The target is a bacterial ammonia monooxygenase, possibly just one domain of it.

Target sequence: MARAKKAKDGYGRAYVRVDCPGCDGPHMLPVHGESRPNWAFNGYYERPTLSPSILVTYNGKDADTPEGCPSVCHSFVTDGRIQFLDDCTHALRGQTVDLPEIEEHSDEA

Starting nanobody, numbered sequentially like the target: DVQLQESGGGLVQAGGSLRLSCAASGSSIRRYMIGWWRQAPGKEREFVARIGLRRSIFLADSVKGRFTISIDSAENTLALQMNRLKPEDTAVYYCFAFGDSLYWGQGTQVTVSS

Predicted structure:
Amino acid sequence: MARAKKAKDGYGRAYVRVDCPGCDGPHMLPVHGESRPNWAFNGYYERPTLSPSILVTYNGKDADTPEGCPSVCHSFVTDGRIQFLDDCTHALRGQTVDLPEIEEHSDEA
Amino acid sequence: DVQLQESGGGLVQAGGSLRLSCAASGSSIRRYMIGWWRQAPGKEREFVARIGLRRSIFLADSVKGRFTISIDSAENTLALQMNRLKPEDTAVYYCFAFGDSLYWGQGTQVTVSS
Repeated sequence: MARAKKAKDGYGRAYVRVDCPGCDGPHMLPVHGESRPNWAFNGYYERPTLSPSILVTYNGKDADTPEGCPSVCHSFVTDGRIQFLDDCTHALRGQTVDLPEIEEHSDEA
Repeated sequence: DVQLQESGGGLVQAGGSLRLSCAASGSSIRRYMIGWWRQAPGKEREFVARIGLRRSIFLADSVKGRFTISIDSAENTLALQMNRLKPEDTAVYYCFAFGDSLYWGQGTQVTVSS
């Protein structure tokens, strides 16, 4: 059961997508590239590990992050689980839960 | 792979209401985190509201109690009901859909006069 998937943007840059249960939306993490930020990915889509931590903030200055998380989502993804740090502003702060399963088909109704 | 088209903008007096619509084509909106951002002239984009992948609703503090976001899955549309509008709500409102990629509509102008 996959908990991450490969994605590419319109420029061909490679991302790993995980679906964050705290934000109820995707996190898109660049995993191969020469620009920052960039994550190390263990290659296991059923039990992904991504490092370093993932920090998503909404401050109005980074209009490229459409998640609109109310202020902070900060986590570690290890072995298919997501650990939310105490600075998160959503209901799962301080908790570690399984990443949701993610489907490979984007257009299925 | 989804195309987004906003409608319903216009000029309204303060205290009035407008309903924005975002029609999606090419893909089902059920597969996306979908929502609204706005941008006033000379300002940065500002989050307004979204419906998440599992249908949780998030609203910016500035619009809570005044705006309602909803999806019509049969029509493949997203709506934003805006009540008790204020001059500071004046902006171009953009529909977005986020899945494997980020998609934006062209925007619709909302102008609230005092």

All structures and effects on binding here are a prediction model's informed guesses, and none has been measured.

The first mutant combines S27R in the binder's CDR1 with L53H in CDR2. S27 has no stable contact, whereas L53 lies against target D19, D24, G25 and P26 and hydrogen-bonds to D24 through its backbone. Introduce this pair and what you get is a steep decline in predicted binding. The model cannot place the mutant reliably. A polar ring may fit the leucine's site poorly, though S27R could contribute.

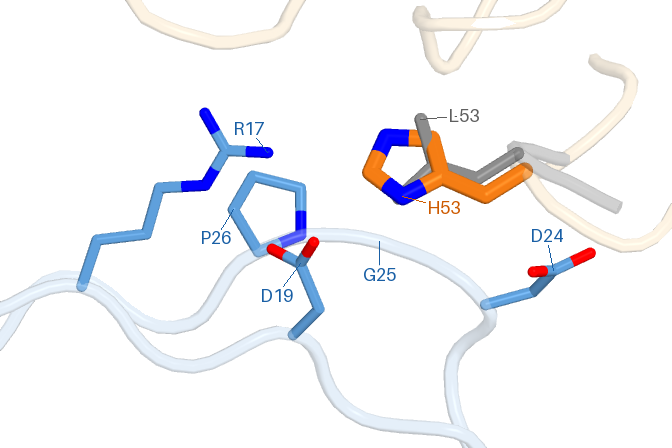
L53H beside target D19, D24, G25 and P26, with the old side chain gray, the new one orange and target residues blue. Dashes in these pictures mark polar contacts in a single prediction; the text goes by what most predictions agree on, which may be fewer bonds.

Next, L53T is paired with R54F. Beside L53, binder R54 forms a salt bridge with target D24 and a hydrogen bond to the backbone of P21. Due to these mutations, the modelled interaction is severely undermined, and no dependable pose emerges. Threonine offers less nonpolar surface than leucine and phenylalanine cannot form a salt bridge, so either could be responsible.

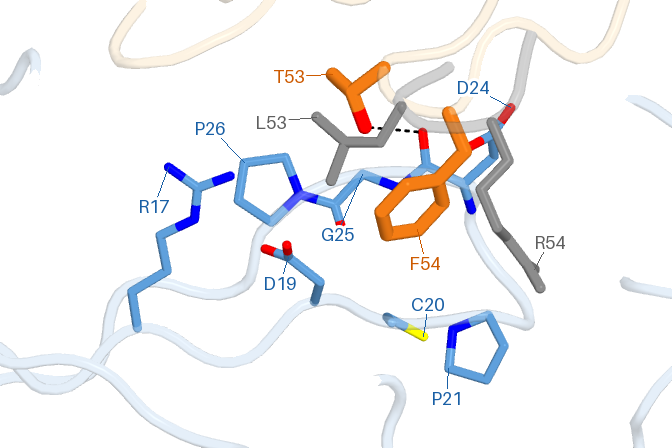
L53T and R54F near target D19, P21, D24 and P26.

S56T alters a CDR2 serine that hydrogen-bonds to target D24 through both backbone and side chain. Taken alone, this mutant is predicted to bind about as tightly as the parent. Threonine keeps those bonds and adds packing against D24, so the preserved hydroxyl probably explains the tolerance. The parent retains its serine.

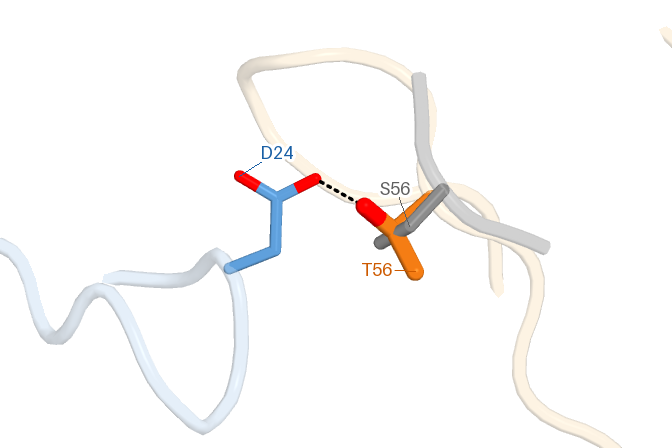
S56T next to target D24.

M33L and F58Y change a CDR1 methionine that only grazes target D24, G25 and P26, and a CDR2 phenylalanine resting on target P70. Make both and predicted binding falls sharply, with no trustworthy placement of the binder. Leucine's branching or tyrosine's hydroxyl may be hard to accommodate, but the old contacts do not settle the cause.

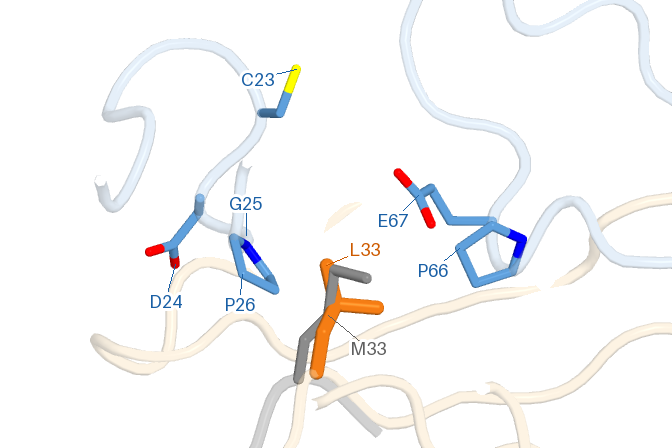
M33L among target D24, G25, P26 and E67.

L53P and S56G both replace binder residues that hydrogen-bond to target D24. With this pair, the computed interaction is badly weakened, and the model finds no convincing complex. Proline lacks a backbone NH and restricts the loop's shape, while glycine loses the hydroxyl and adds flexibility. Either could disturb the grip on D24.

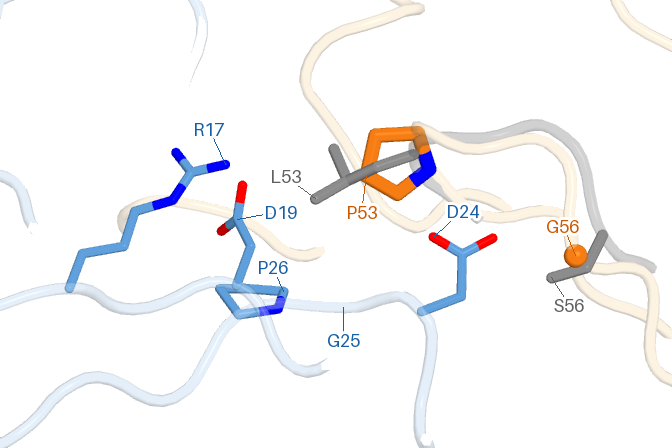
L53P and S56G around target D19, D24, G25 and P26.

R31Y replaces a CDR1 arginine that forms a salt bridge with target E108, and F98R replaces a CDR3 phenylalanine lying on target P26 and M28. This mutant is expected to bind more tightly than the parent. Y31 rests on target H105, while R98 keeps the P26 contact, reaches P66 and hydrogen-bonds to the backbone of D64. Framework W37 and W104 also gain packing on target G60 and A63, respectively. Arginine plausibly suits this acidic loop, although neither mutation can be credited separately. Both enter the parent.

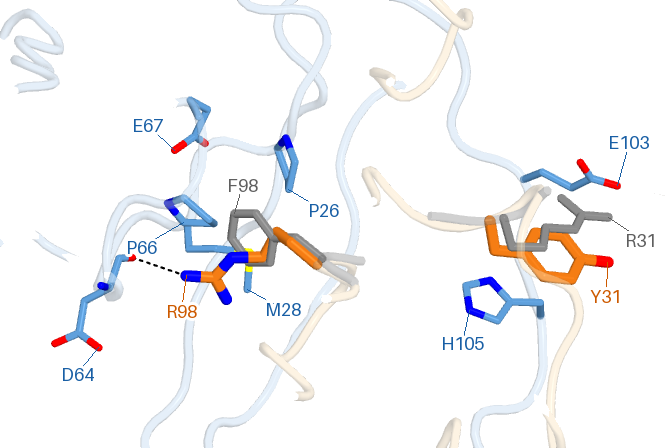
R31Y and F98R with target P26, D64, P66 and H105.

Within CDR3, F96I changes a ring that sits on target P66, and G99Y changes a glycine that brushes target R17, P26 and M28. Introduce the two and what you get is a decline in predicted binding. Y99 hydrogen-bonds to target R17 and H105 and packs against H105 and D107. However, I96 has no lasting contact, binder L102 leaves P66, and binder M33 and R50 lose interactions with target E67. The losses along this loop seem to outweigh the gains elsewhere.

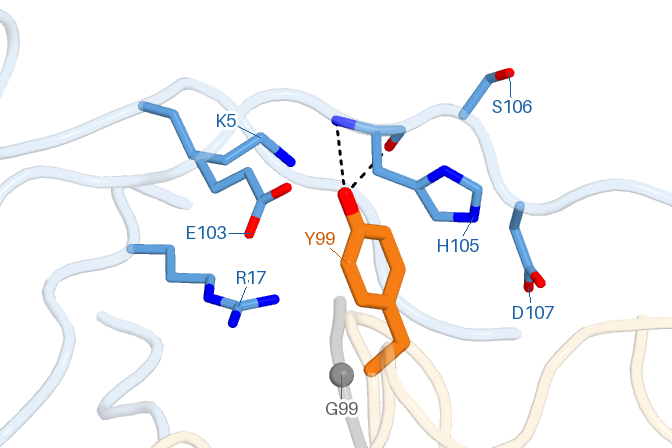
G99Y near target R17, H105 and D107.

G26R comes with D100H. Binder G26 makes no regular contact, but D100 in CDR3 forms salt bridges with target K5 and R17 and touches A7. Due to these mutations, the predicted interaction is greatly undermined, leaving no reliable pose. Losing the negative charge opposite the basic residues is the likelier cause, though G26R is not tested separately.

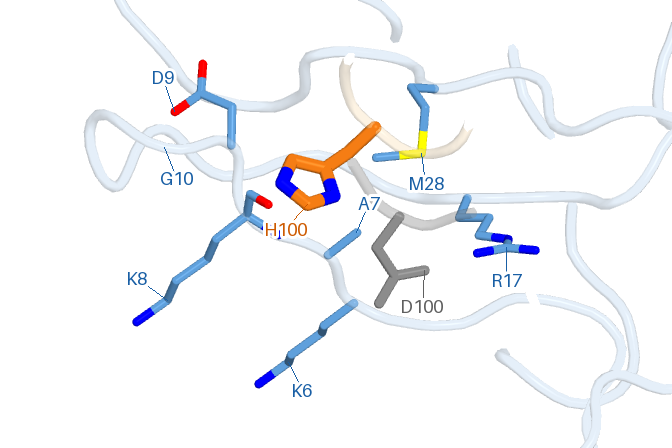
D100H near target A7, K8, R17 and M28.

In CDR2, G52L and R55V replace a glycine in marginal contact with target D24 and an arginine whose backbone hydrogen-bonds to it. This mutant may well bind far less tightly than the parent, since the model cannot dock it with any certainty. A side chain at 52 could crowd the loop, and branched valine at 55 could distort the backbone.

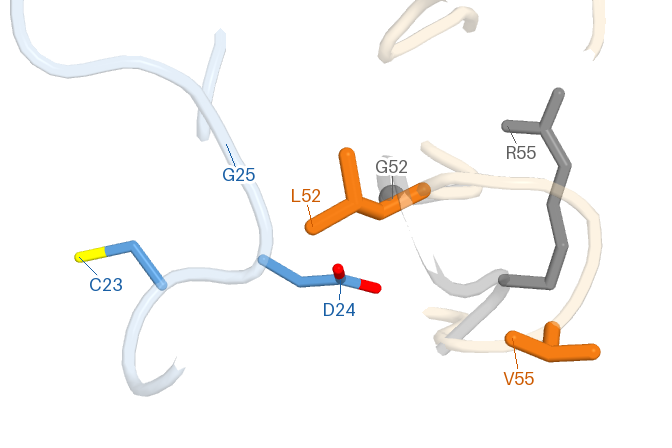
G52L and R55V laid onto the parent's pose, by target C23, D24 and G25.

Y31L and R50Y are tried together. Binder Y31 lies on target H105, while R50 in CDR2 hydrogen-bonds to the backbones of target C23 and E67 and packs against E67. Apply both and predicted binding drops. L31 still touches H105, and Y50 keeps a bond to C23 but trades E67 for G68. Binder F96 also loses target P66. A weaker hold on the P66 and E67 region is a reasonable explanation, though the smaller residue at 31 may matter too.

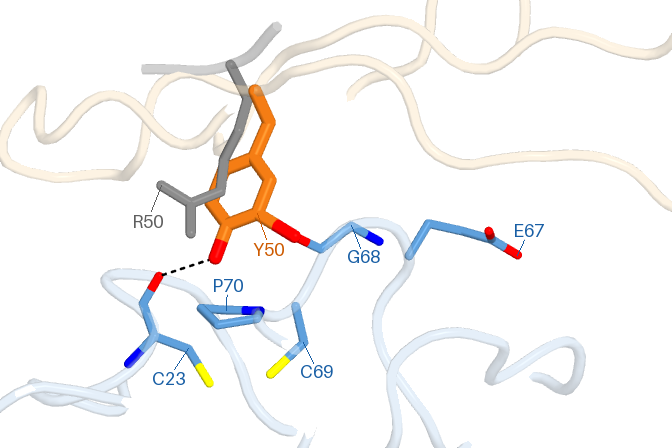
R50Y with target C23, E67, G68 and C69.

G52Y is combined with S56T, at binder positions that respectively skim and hydrogen-bond to target D24. With them, the modelled interaction is heavily undermined and the binder has no well-defined position. Because S56T alone was tolerated in an earlier parent, suspicion falls on the tyrosine, which may be too large for the glycine's place.

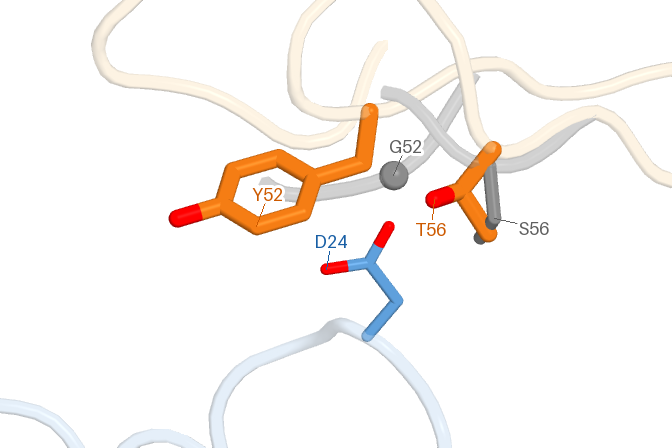
G52Y and S56T laid onto the parent's pose, beside target D24.

D100L replaces the binder aspartate that pairs with target K5 and R17. Taken alone, it is predicted to bind much less tightly than the parent, and no credible pose is found. Leucine resembles aspartate in shape but has no charge, so this single mutation points to the salt bridges as important.

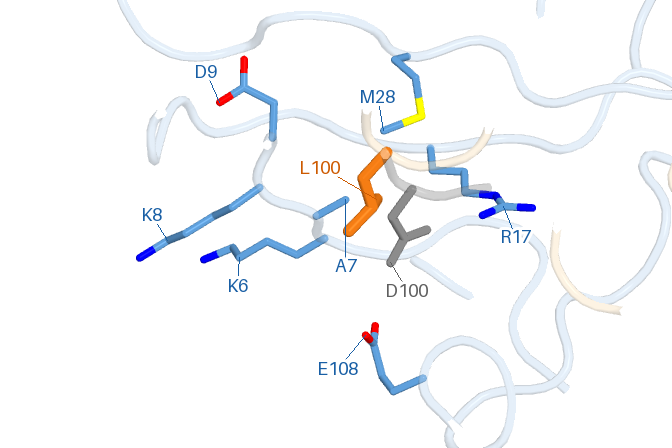
D100L near target A7, K8, R17 and M28.

S27A and G52R change a binder serine with no persistent contact and the glycine at the edge of target D24. Introduce them and what you get is a large fall in expected binding, with the complex left unresolved. Arginine might seem a natural partner for D24, but position 52 probably lacks room for it. S27A is the less likely cause.

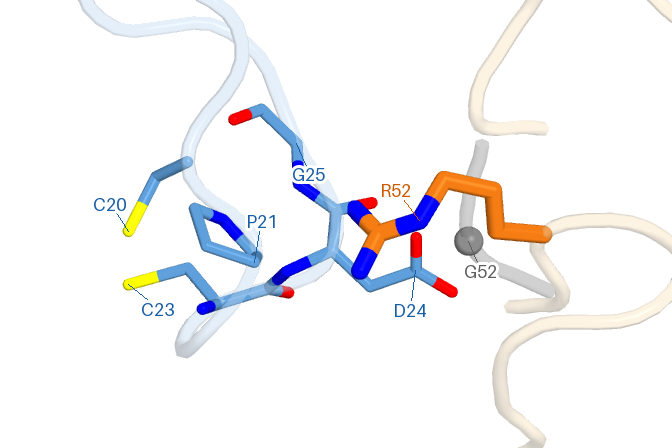
G52R laid onto the parent's pose, near target P21, C23, D24 and G25.

Y32F removes a hydroxyl from the CDR1 tyrosine that hydrogen-bonds to target D107, and D100P replaces the binder's partner for target K5 and R17. Due to this pair, the computed interaction is drastically weakened, and the model settles on no firm arrangement. Losing the charge at 100 could be enough, so the cost of Y32F remains unknown.

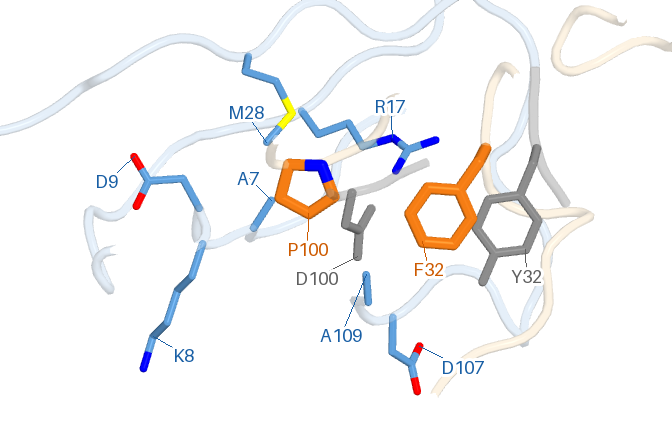
D100P and Y32F with target A7, R17, M28 and D107.

S101R lengthens a CDR3 serine that only just reaches target K8. On its own, this mutant is expected to bind more tightly than the parent. R101 makes only glancing contact with target K8, D9 and E108. In the framework, E44 gains a salt bridge with target K61, R45 packs on the same lysine, and F47 meets target C69. Attraction to the nearby acids may help, but the local contacts explain little. S101R is carried forward.

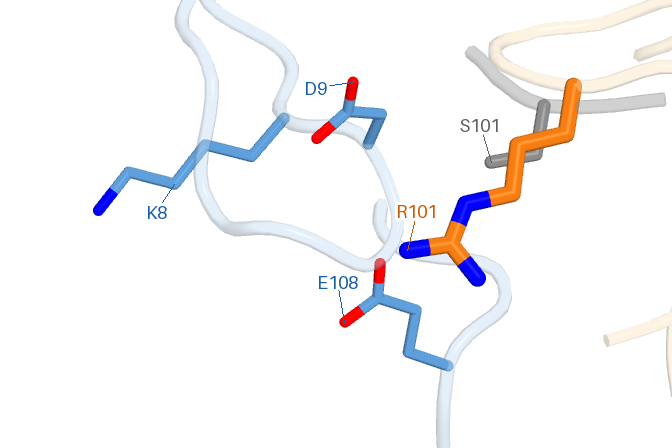
S101R near target K8, D9 and E108.

Y32W enlarges the binder ring that packs against and hydrogen-bonds to target D107. Make this mutation and predicted binding declines steeply. W32 has no sustained target contact, and binder R45, F47 and R50 lose interactions with target K61, G60 and E67, respectively. Tryptophan presumably cannot reproduce the tyrosine's fit, and its bulk may shift the whole binder.

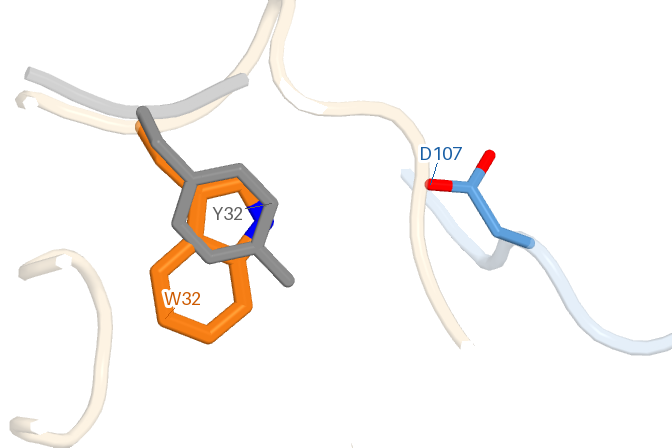
Y32W beside target D107.

S56T now comes with D100E. Binder S56 packs against and hydrogen-bonds to target D24, while D100 pairs with target K5 and R17 and touches A7. Due to these mutations, the predicted interaction is reinforced. T56 keeps the serine's contacts. E100 preserves the salt bridges and adds packing on R17 and M28, while binder F47 gains contact with target G60 and P66. Since S56T was neutral earlier, the longer acid is the likelier source of the gain, although D100E is never tested alone. Both join the parent.

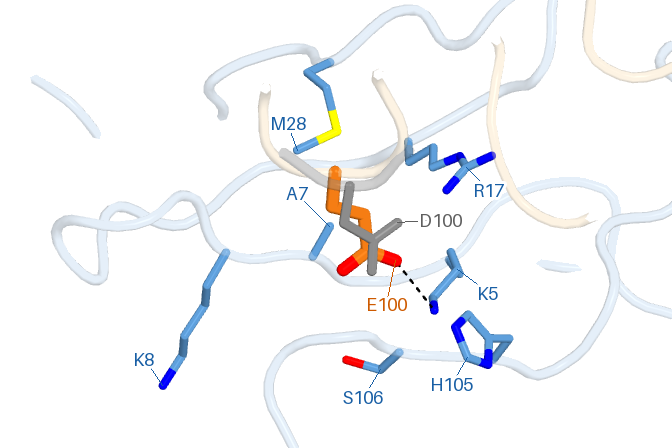
D100E with target K5, A7, R17 and M28.

R55E reverses the charge of a binder residue whose backbone bonds to target D24, and L102V shortens a CDR3 leucine lying on target D64 and P66. This mutant is predicted to bind far less tightly than the parent and cannot be positioned reliably. Glutamate may be repelled by D24, and valine may fall short of P66; the two effects cannot be separated.

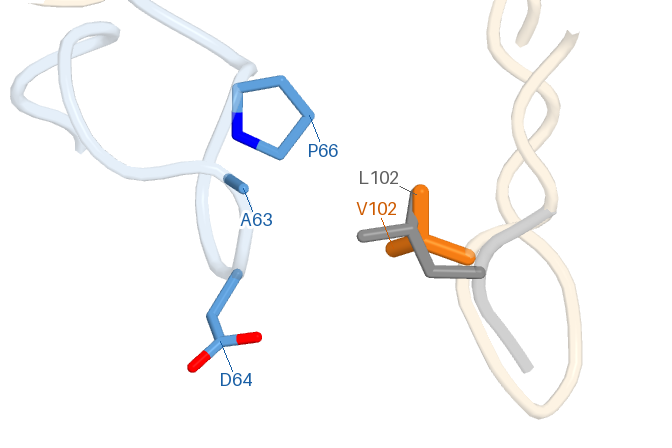
L102V laid onto the parent's pose, by target A63, D64 and P66.

The best design carries R31Y, S56T, F98R, D100E and S101R. It is predicted to bind far better than the starting nanobody, and its interface is modelled with confidence.

Final sequence: DVQLQESGGGLVQAGGSLRLSCAASGSSIRYYMIGWWRQAPGKEREFVARIGLRRTIFLADSVKGRFTISIDSAENTLALQMNRLKPEDTAVYYCFARGERLYWGQGTQVTVSS

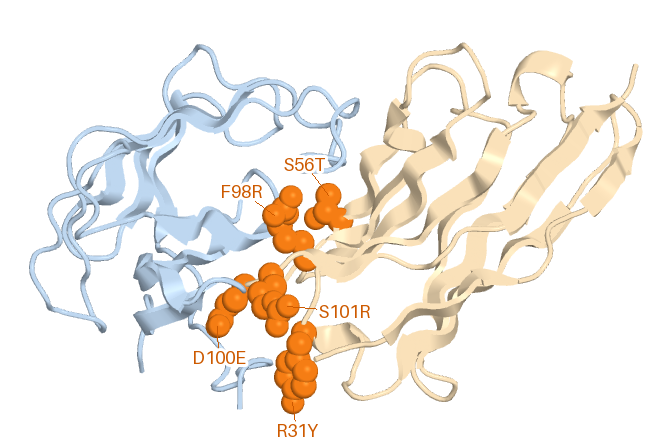
The final complex, with the target pale blue, the binder pale orange and side chains that differ from the start as orange spheres.

The predictions favor a binder that holds target D24 with the backbone of CDR2 residues 53 to 56, with leucine at 53 and serine or threonine at 56. They also favor an acid at binder position 100, probably best as glutamate, facing target K5 and R17. The target loop from G60 to P70 is covered by binder W37, F47, F58, F96, L102 and W104, which supply nonpolar surface, and by R50 and R98, which bond to its backbone. In the final model, R98 also forms a salt bridge with target E67. Tyrosines at binder 31 and 32 suit target H105 and D107, and arginine is preferred to serine at 101, near target D9.

The clearest things to avoid, according to the predictions, are losing the negative charge at binder 100 and putting tryptophan at 32. Bulky replacements for G52, substitutions of L53 and changes that loosen the hold on target P66 and E67 also look unfavorable, although that evidence comes from paired mutations.